# Mutations in a minibinder designed against YedF

A lone tryptophan, the only one in the chain, marks the binding site on the sulfurtransferase-like selenium metabolism protein YedF from Bacillota. The site also includes a helix bearing a leucine, a histidine and two glutamates, and two loops that offer backbone groups for hydrogen bonding. The binder is a helical minibinder of 72 residues. All structures and binding effects described here are computed, and none has been measured.

Target sequence: MNTVIIVNSETFGKGDETLGISLIGAFLRKIWANEEKPQTIIFYNSGVKHLGPQSTLLEVLHGLEEQGVELVACGTCIDHYGLKEVLQVGRRTDMAEIVHLMMTAEKTITV

Starting binder sequence: NENVYDIFLEAGLSQKEIRAYVKQFYRYFRKVREVKGDEGKVKKIVKEFEKKFRKKVGEKNFEKLLKKLLAA

In silico complex, binder last:
Amino acid sequence: MNTVIIVNSETFGKGDETLGISLIGAFLRKIWANEEKPQTIIFYNSGVKHLGPQSTLLEVLHGLEEQGVELVACGTCIDHYGLKEVLQVGRRTDMAEIVHLMMTAEKTITV
Amino acid sequence: NENVYDIFLEAGLSQKEIRAYVKQFYRYFRKVREVKGDEGKVKKIVKEFEKKFRKKVGEKNFEKLLKKLLAA
Repeated sequence: MNTVIIVNSETFGKGDETLGISLIGAFLRKIWANEEKPQTIIFYNSGVKHLGPQSTLLEVLHGLEEQGVELVACGTCIDHYGLKEVLQVGRRTDMAEIVHLMMTAEKTITV
Repeated sequence: NENVYDIFLEAGLSQKEIRAYVKQFYRYFRKVREVKGDEGKVKKIVKEFEKKFRKKVGEKNFEKLLKKLLAA
């Protein structure tokens, strides 16, 4: 199944920042343990911070990438957060590819 | 508290090198976690880790990395 997961901010839900970051981690670890994997995880806005040097999620994100999950990040967002030369996992993409991935997915999940 | 990225930066690695070495570090981190409690398997993983990292980052930085690895 072609599933696309969208990480639209640094936190899982709007509320406590520390808790929200912890919940993104818990979510991704359960996705890694799940038999069914998304084809792609899209990161934009503050969500791209999870791909950078200060991320607490690099272990699980590298694990997902090894399992064949594509990790793609909004290029404009990467530049905004100063991550251009220091991205630790995943790859840059543009809005054209993001729209294509969203429009062709069989299922999308926004977290 | 100094993260893995900062340790490689202190060791003088370029940004391109840091990305590769951070990826490899977390590969070893996961290996250790998978065999948690098996002292023999952990010891084998640590030997491989030492071969890959010690010379590259130097003794001081290697000890920092090793501490983080064993906390996996």

Each mutant is made from the running best, initially the starting binder, and compared with it. Mutated residues always belong to the binder.

Mutant 1. Helix 2 takes three mutations: Gln15 to Asn, Tyr26 to Phe and Phe29 to Leu. Gln15 rests on target Val86, Tyr26 on target Leu58, Glu59 and His62, and Phe29 on Glu59. The combination is predicted to improve binding and becomes the running best. Phe26 and Leu29 keep the same partners, while the shorter Asn15 only grazes target Glu85 and Val86. These contacts neither explain the gain nor single out one mutation.

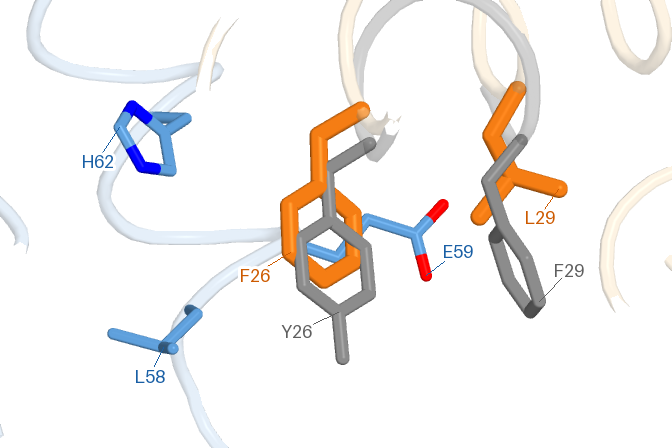
Tyr26 to Phe and Phe29 to Leu, with old side chains gray, new ones orange, and target Leu58, Glu59 and His62 blue. The close-ups each come from a single predicted structure, whose polar contacts are dashed; a bond that most other predictions lack is treated as absent in the text.

Mutant 2. Val22 to Met accompanies Phe26 to His and Leu29 to Arg. Val22 brushes target Leu58, His62 and Gln88, Phe26 covers Leu58, Glu59 and His62, and Leu29 meets Glu59. These mutations are predicted to impair binding severely. No reliable complex emerges, possibly because two polar replacements disrupt a hydrophobic face, although the longer methionine could also contribute.

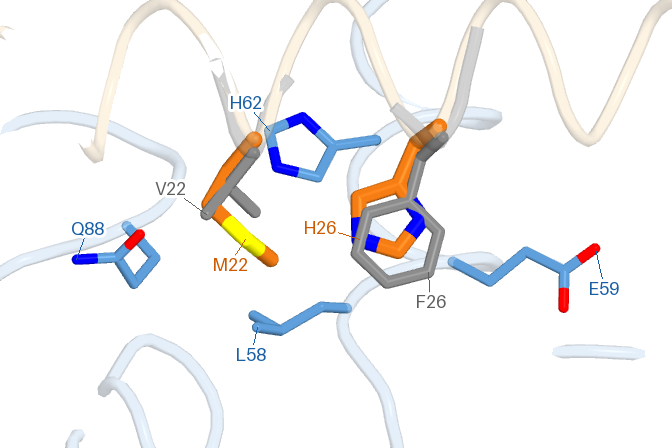
Phe26 to His and Val22 to Met, overlaid on the earlier pose beside target Leu58, Glu59, His62 and Gln88.

Mutant 3. Leu29 to Ser shortens a side chain lying against target Glu59. Predicted binding is about the same, so Leu29 stays. Ser29 hydrogen bonds to Glu59, while binder Arg30 gains a hydrogen bond to that residue's backbone and packing against target Glu59 and His62. These contacts may offset the lost leucine.

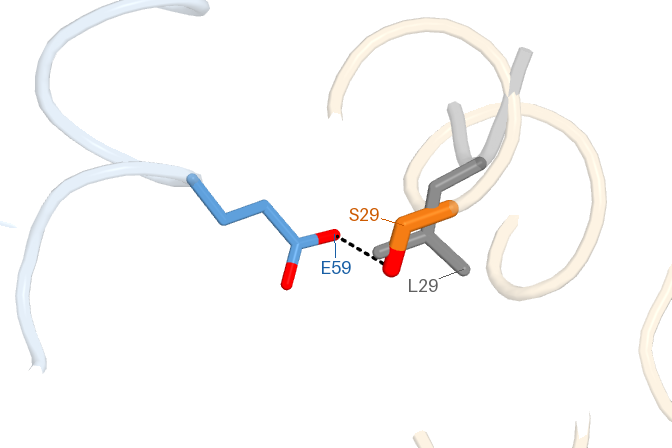
Leu29 to Ser beside target Glu59.

Mutant 4. Lys44 to Glu reverses a charge in helix 3, at a position with no persistent target contact. The mutation leaves predicted binding essentially unchanged and is not kept. Glu44 also finds no lasting partner, probably because it lies outside the interface.

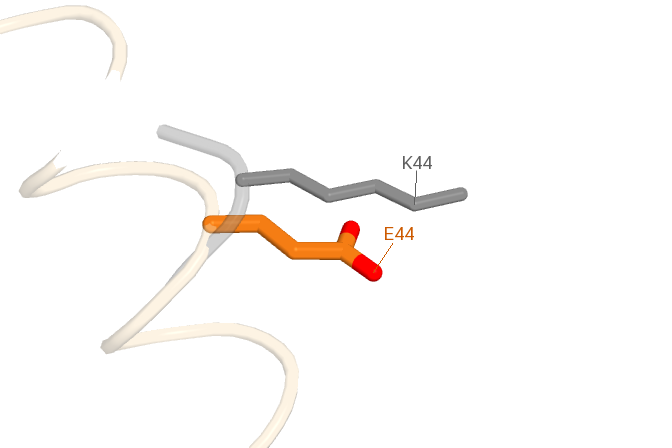
Lys44 to Glu, with no target residue near enough to draw.

Mutant 5. Arg19 to Ser replaces a helix 2 residue that hydrogen bonds to the backbone of target Leu87 and Gly90 and lies along Gln88 and Val89. This single mutation is predicted to impair binding greatly. The binder can no longer be placed with confidence, and serine is presumably too short to bridge to the loop as arginine does.

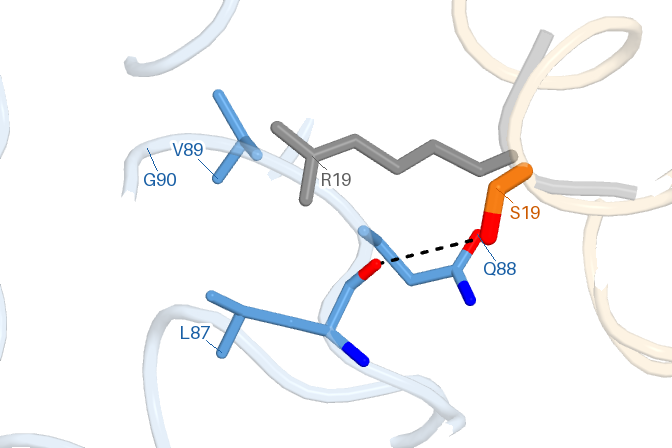
Arg19 to Ser at target Leu87, Gln88, Val89 and Gly90.

Mutant 6. Arg19 to Gln is combined with Lys23 to Arg and Arg27 to Lys. Arg19 holds the backbone of target Leu87 and Gly90, Lys23 leans on target His62, and Arg27 forms a salt bridge with target Glu66. Together they are predicted to impair binding sharply. No dependable pose results. Glutamine's lack of a guanidinium group is a plausible cause, given mutant 5, but the mutations are not separated here.

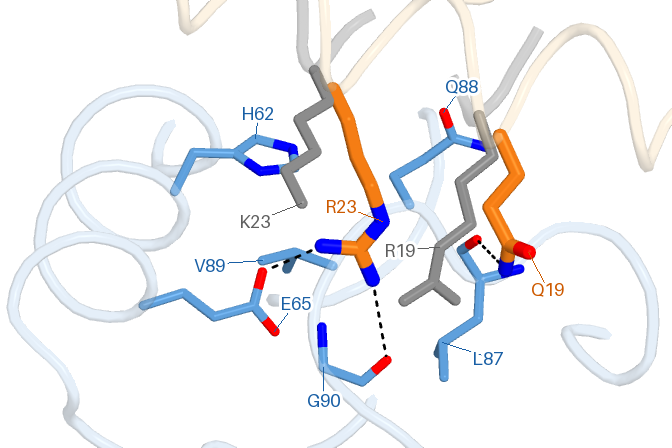
Arg19 to Gln and Lys23 to Arg near target His62, Glu65 and the loop from Leu87 to Gly90.

Mutant 7. The mutations are Asn3 to Ala, Lys23 to Glu and Arg30 to Lys. Asn3, in the N-terminal loop, hydrogen bonds to target Gln54 and the Pro53 backbone. Lys23 touches target His62, and Arg30 meets target Trp32 while pairing with Glu66. The set is predicted to impair binding strongly, leaving the pose uncertain. Glu23 may be repelled by the acidic target helix, though its share is unknown.

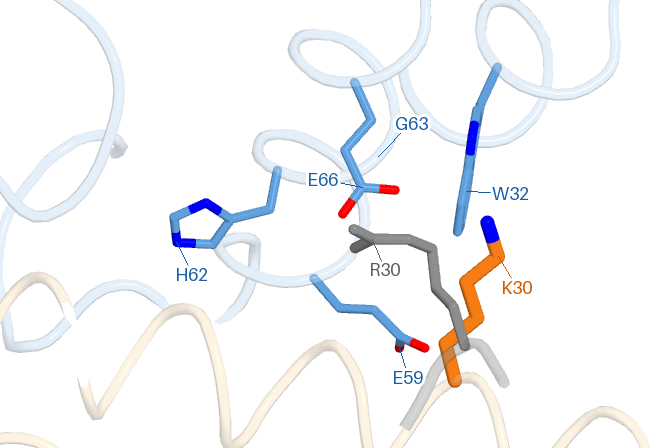
Arg30 to Lys among target Trp32, Glu59, His62, Gly63 and Glu66.

Mutant 8. Phe26 to Tyr restores the hydroxyl on the ring covering target Leu58, Glu59 and His62. Little change in binding is predicted, and Phe26 remains. Tyrosine has the same partners, which suggests that the ring does the work and that removing the hydroxyl does not by itself explain mutant 1.

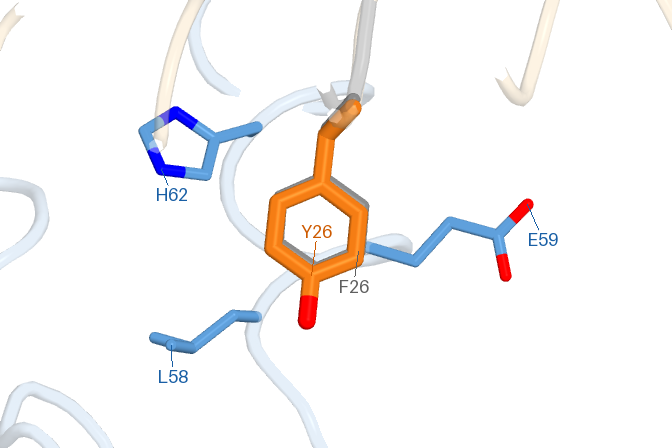
Phe26 to Tyr against target Leu58, Glu59 and His62.

Mutant 9. Tyr5 to Phe and Asp6 to Leu, both in helix 1, join Arg30 to Glu. Tyr5 sits on target Pro53 and Gln88, Asp6 skims target Gln54, and Arg30 engages target Trp32 and Glu66. The mutations are predicted to impair binding severely. No trustworthy pose is obtained, and repulsion between Glu30 and the target's glutamates is only one possible reason.

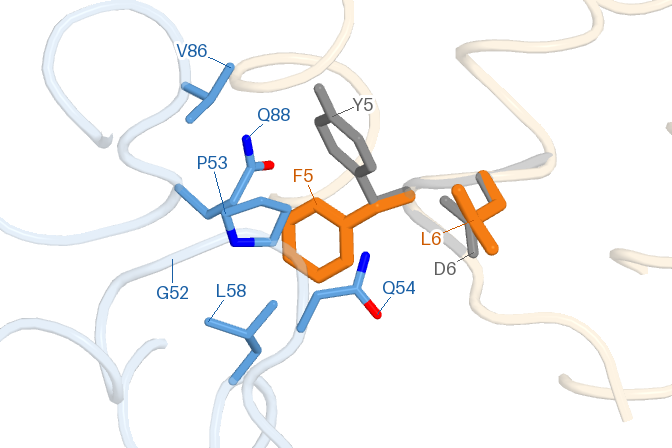
Tyr5 to Phe and Asp6 to Leu, overlaid on the earlier pose near target Pro53, Gln54, Val86 and Gln88.

Mutant 10. Arg30 to Tyr alters the helix 2 residue that touches target Trp32 and forms a salt bridge with Glu66. The exchange is predicted to impair binding. Tyr30 retains only the Trp32 contact, and its large, rigid ring may fit this spot poorly.

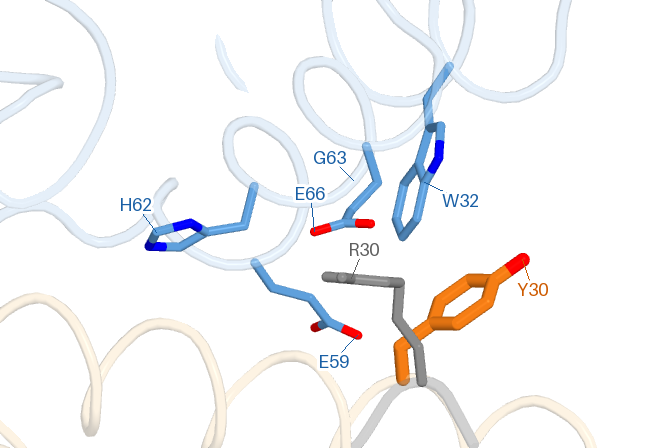
Arg30 to Tyr among target Trp32, Glu59, His62, Gly63 and Glu66.

Mutant 11. Asn3 to Lys replaces the residue that hydrogen bonds to target Gln54 and the Pro53 backbone. Lysine is predicted to improve binding and enters the running best. Lys3 lies against Gln54 without those hydrogen bonds, while binder Tyr5 gains contact with target Val86, and binder Arg30 with target Glu59 and His62. The binder may settle more closely, and added positive charge may suit the acidic site.

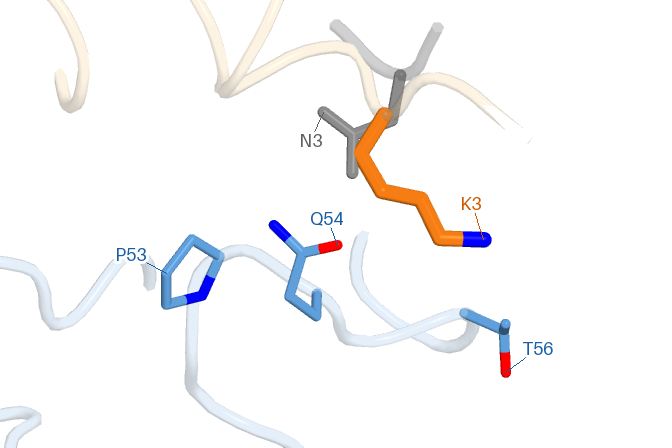
Asn3 to Lys beside target Pro53, Gln54 and Thr56.

Mutant 12. Lys3 to Thr, Tyr5 to Met and Asp6 to Gln change the N-terminal region. Lys3 touches target Gln54, Asp6 now hydrogen bonds to it, and Tyr5 contacts target Pro53, Val86 and Gln88. This trio is predicted to impair binding greatly. The complex is poorly defined, perhaps in part because no aromatic ring spans the two target loops.

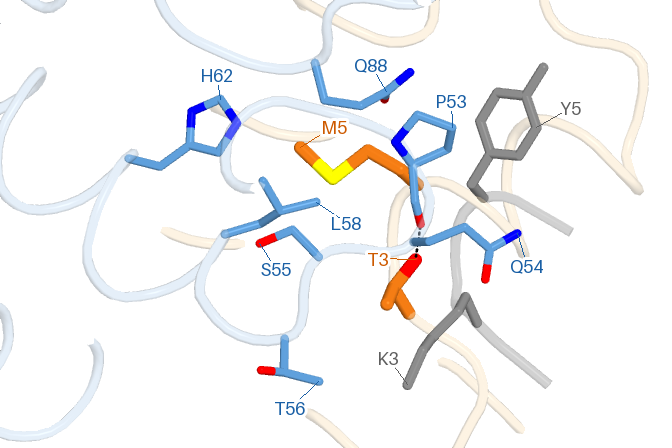
Tyr5 to Met and Lys3 to Thr near target Pro53, Gln54, Leu58 and Gln88.

Mutant 13. Lys23 to Leu comes with Leu29 to Ser and Arg30 to Ala. Lys23 meets target His62, and Leu29 target Glu59. Arg30 now lies against target Trp32, Glu59, His62 and Gly63, bonding to the Glu59 backbone and pairing with Glu66. The combination is predicted to impair binding heavily, and no reliable pose remains. Since Ser29 alone is tolerated in mutant 3, suspicion falls on the lost charge at 23 or the small alanine at 30.

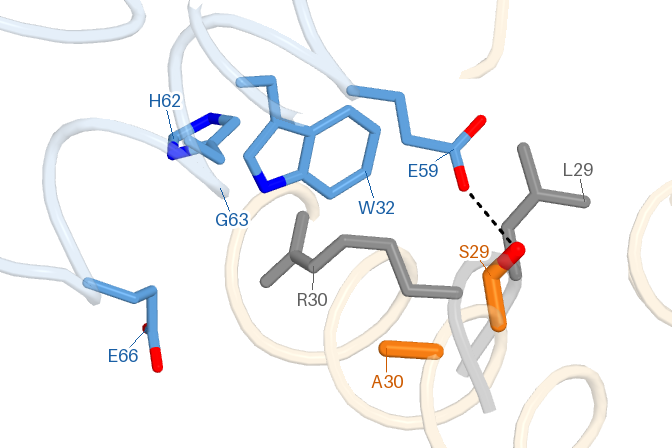
Arg30 to Ala and Leu29 to Ser near target Trp32, Glu59, His62, Gly63 and Glu66.

Mutant 14. Arg30 to Ile replaces the same arginine, with its packing on the target, its Glu59 backbone hydrogen bond and its Glu66 salt bridge. The mutation is predicted to improve binding greatly, giving a new running best. Ile30 keeps only target Trp32 as a partner, and binder Val22 settles onto target Gln88. A compact hydrophobic side chain may fit the indole better than tyrosine does and cost less to desolvate than arginine. A longer set of contacts need not mean stronger predicted binding.

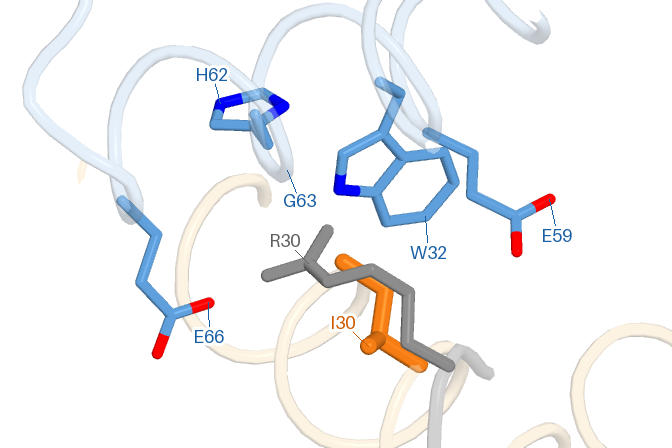
Arg30 to Ile among target Trp32, Glu59, His62, Gly63 and Glu66.

Mutant 15. Lys3 to Ser, Tyr5 to Gln and Leu29 to Tyr are made together. Lys3 rests on target Gln54, Tyr5 on target Pro53 and Val86, and Leu29 on target Glu59. The three are predicted to impair binding sharply. The binder's placement is uncertain, with loss of the Tyr5 ring and added bulk at 29 both possible causes.

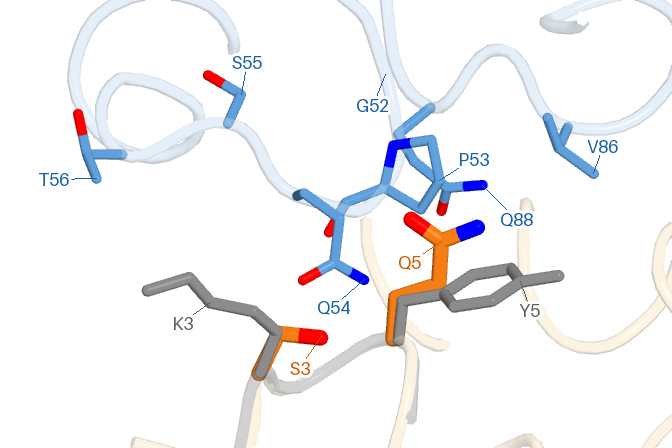
Tyr5 to Gln and Lys3 to Ser, overlaid on the earlier pose near target Pro53, Gln54, Val86 and Gln88.

Mutant 16. Arg33 to Ser changes a helix 2 residue that forms a salt bridge with target Glu59. Serine here is predicted to impair binding. It scarcely reaches Glu59, so the lost charge pair is the likely cause.

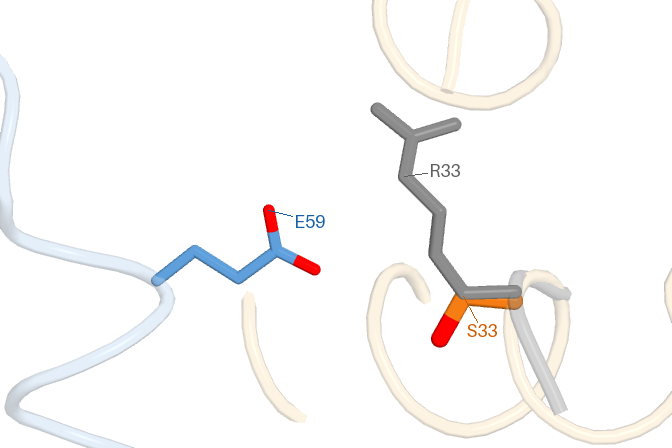
Arg33 to Ser beside target Glu59.

The best design overall is mutant 14, which carries Asn3 to Lys, Gln15 to Asn, Tyr26 to Phe, Phe29 to Leu and Arg30 to Ile. Its interface is modelled with confidence, and its predicted binding is far better than the starting binder's.

Final binder sequence: NEKVYDIFLEAGLSNKEIRAYVKQFFRYLIKVREVKGDEGKVKKIVKEFEKKFRKKVGEKNFEKLLKKLLAA

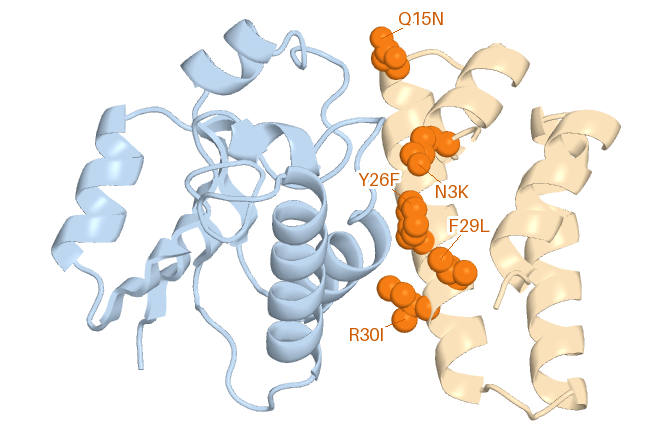
The final complex, with the target pale blue, the binder pale orange and side chains that differ from the start as orange spheres.

Against YedF, the predictions favor a binder helix with a hydrophobic middle and an arginine on either side. Arg19 reaches the backbone of target Leu87 and Gly90, and Arg33 pairs with target Glu59. Between them, they favor Phe or Tyr at 26 over target Leu58, Glu59 and His62, and isoleucine at 30 against target Trp32, even at the cost of a salt bridge. Position 29 accepts Leu or Ser, and lysine is preferred to asparagine at 3, beside target Gln54.

The modelled interface also uses binder Tyr5 on target Pro53 and Val86, Asp6 on target Gln54, Val22 on target Gln88 and Lys23 on target His62. Every mutant that alters these fares much worse, but each carries other mutations, so their individual needs remain uncertain. The predictions most clearly disfavor serine in place of either flanking arginine, especially Arg19, and tyrosine at 30.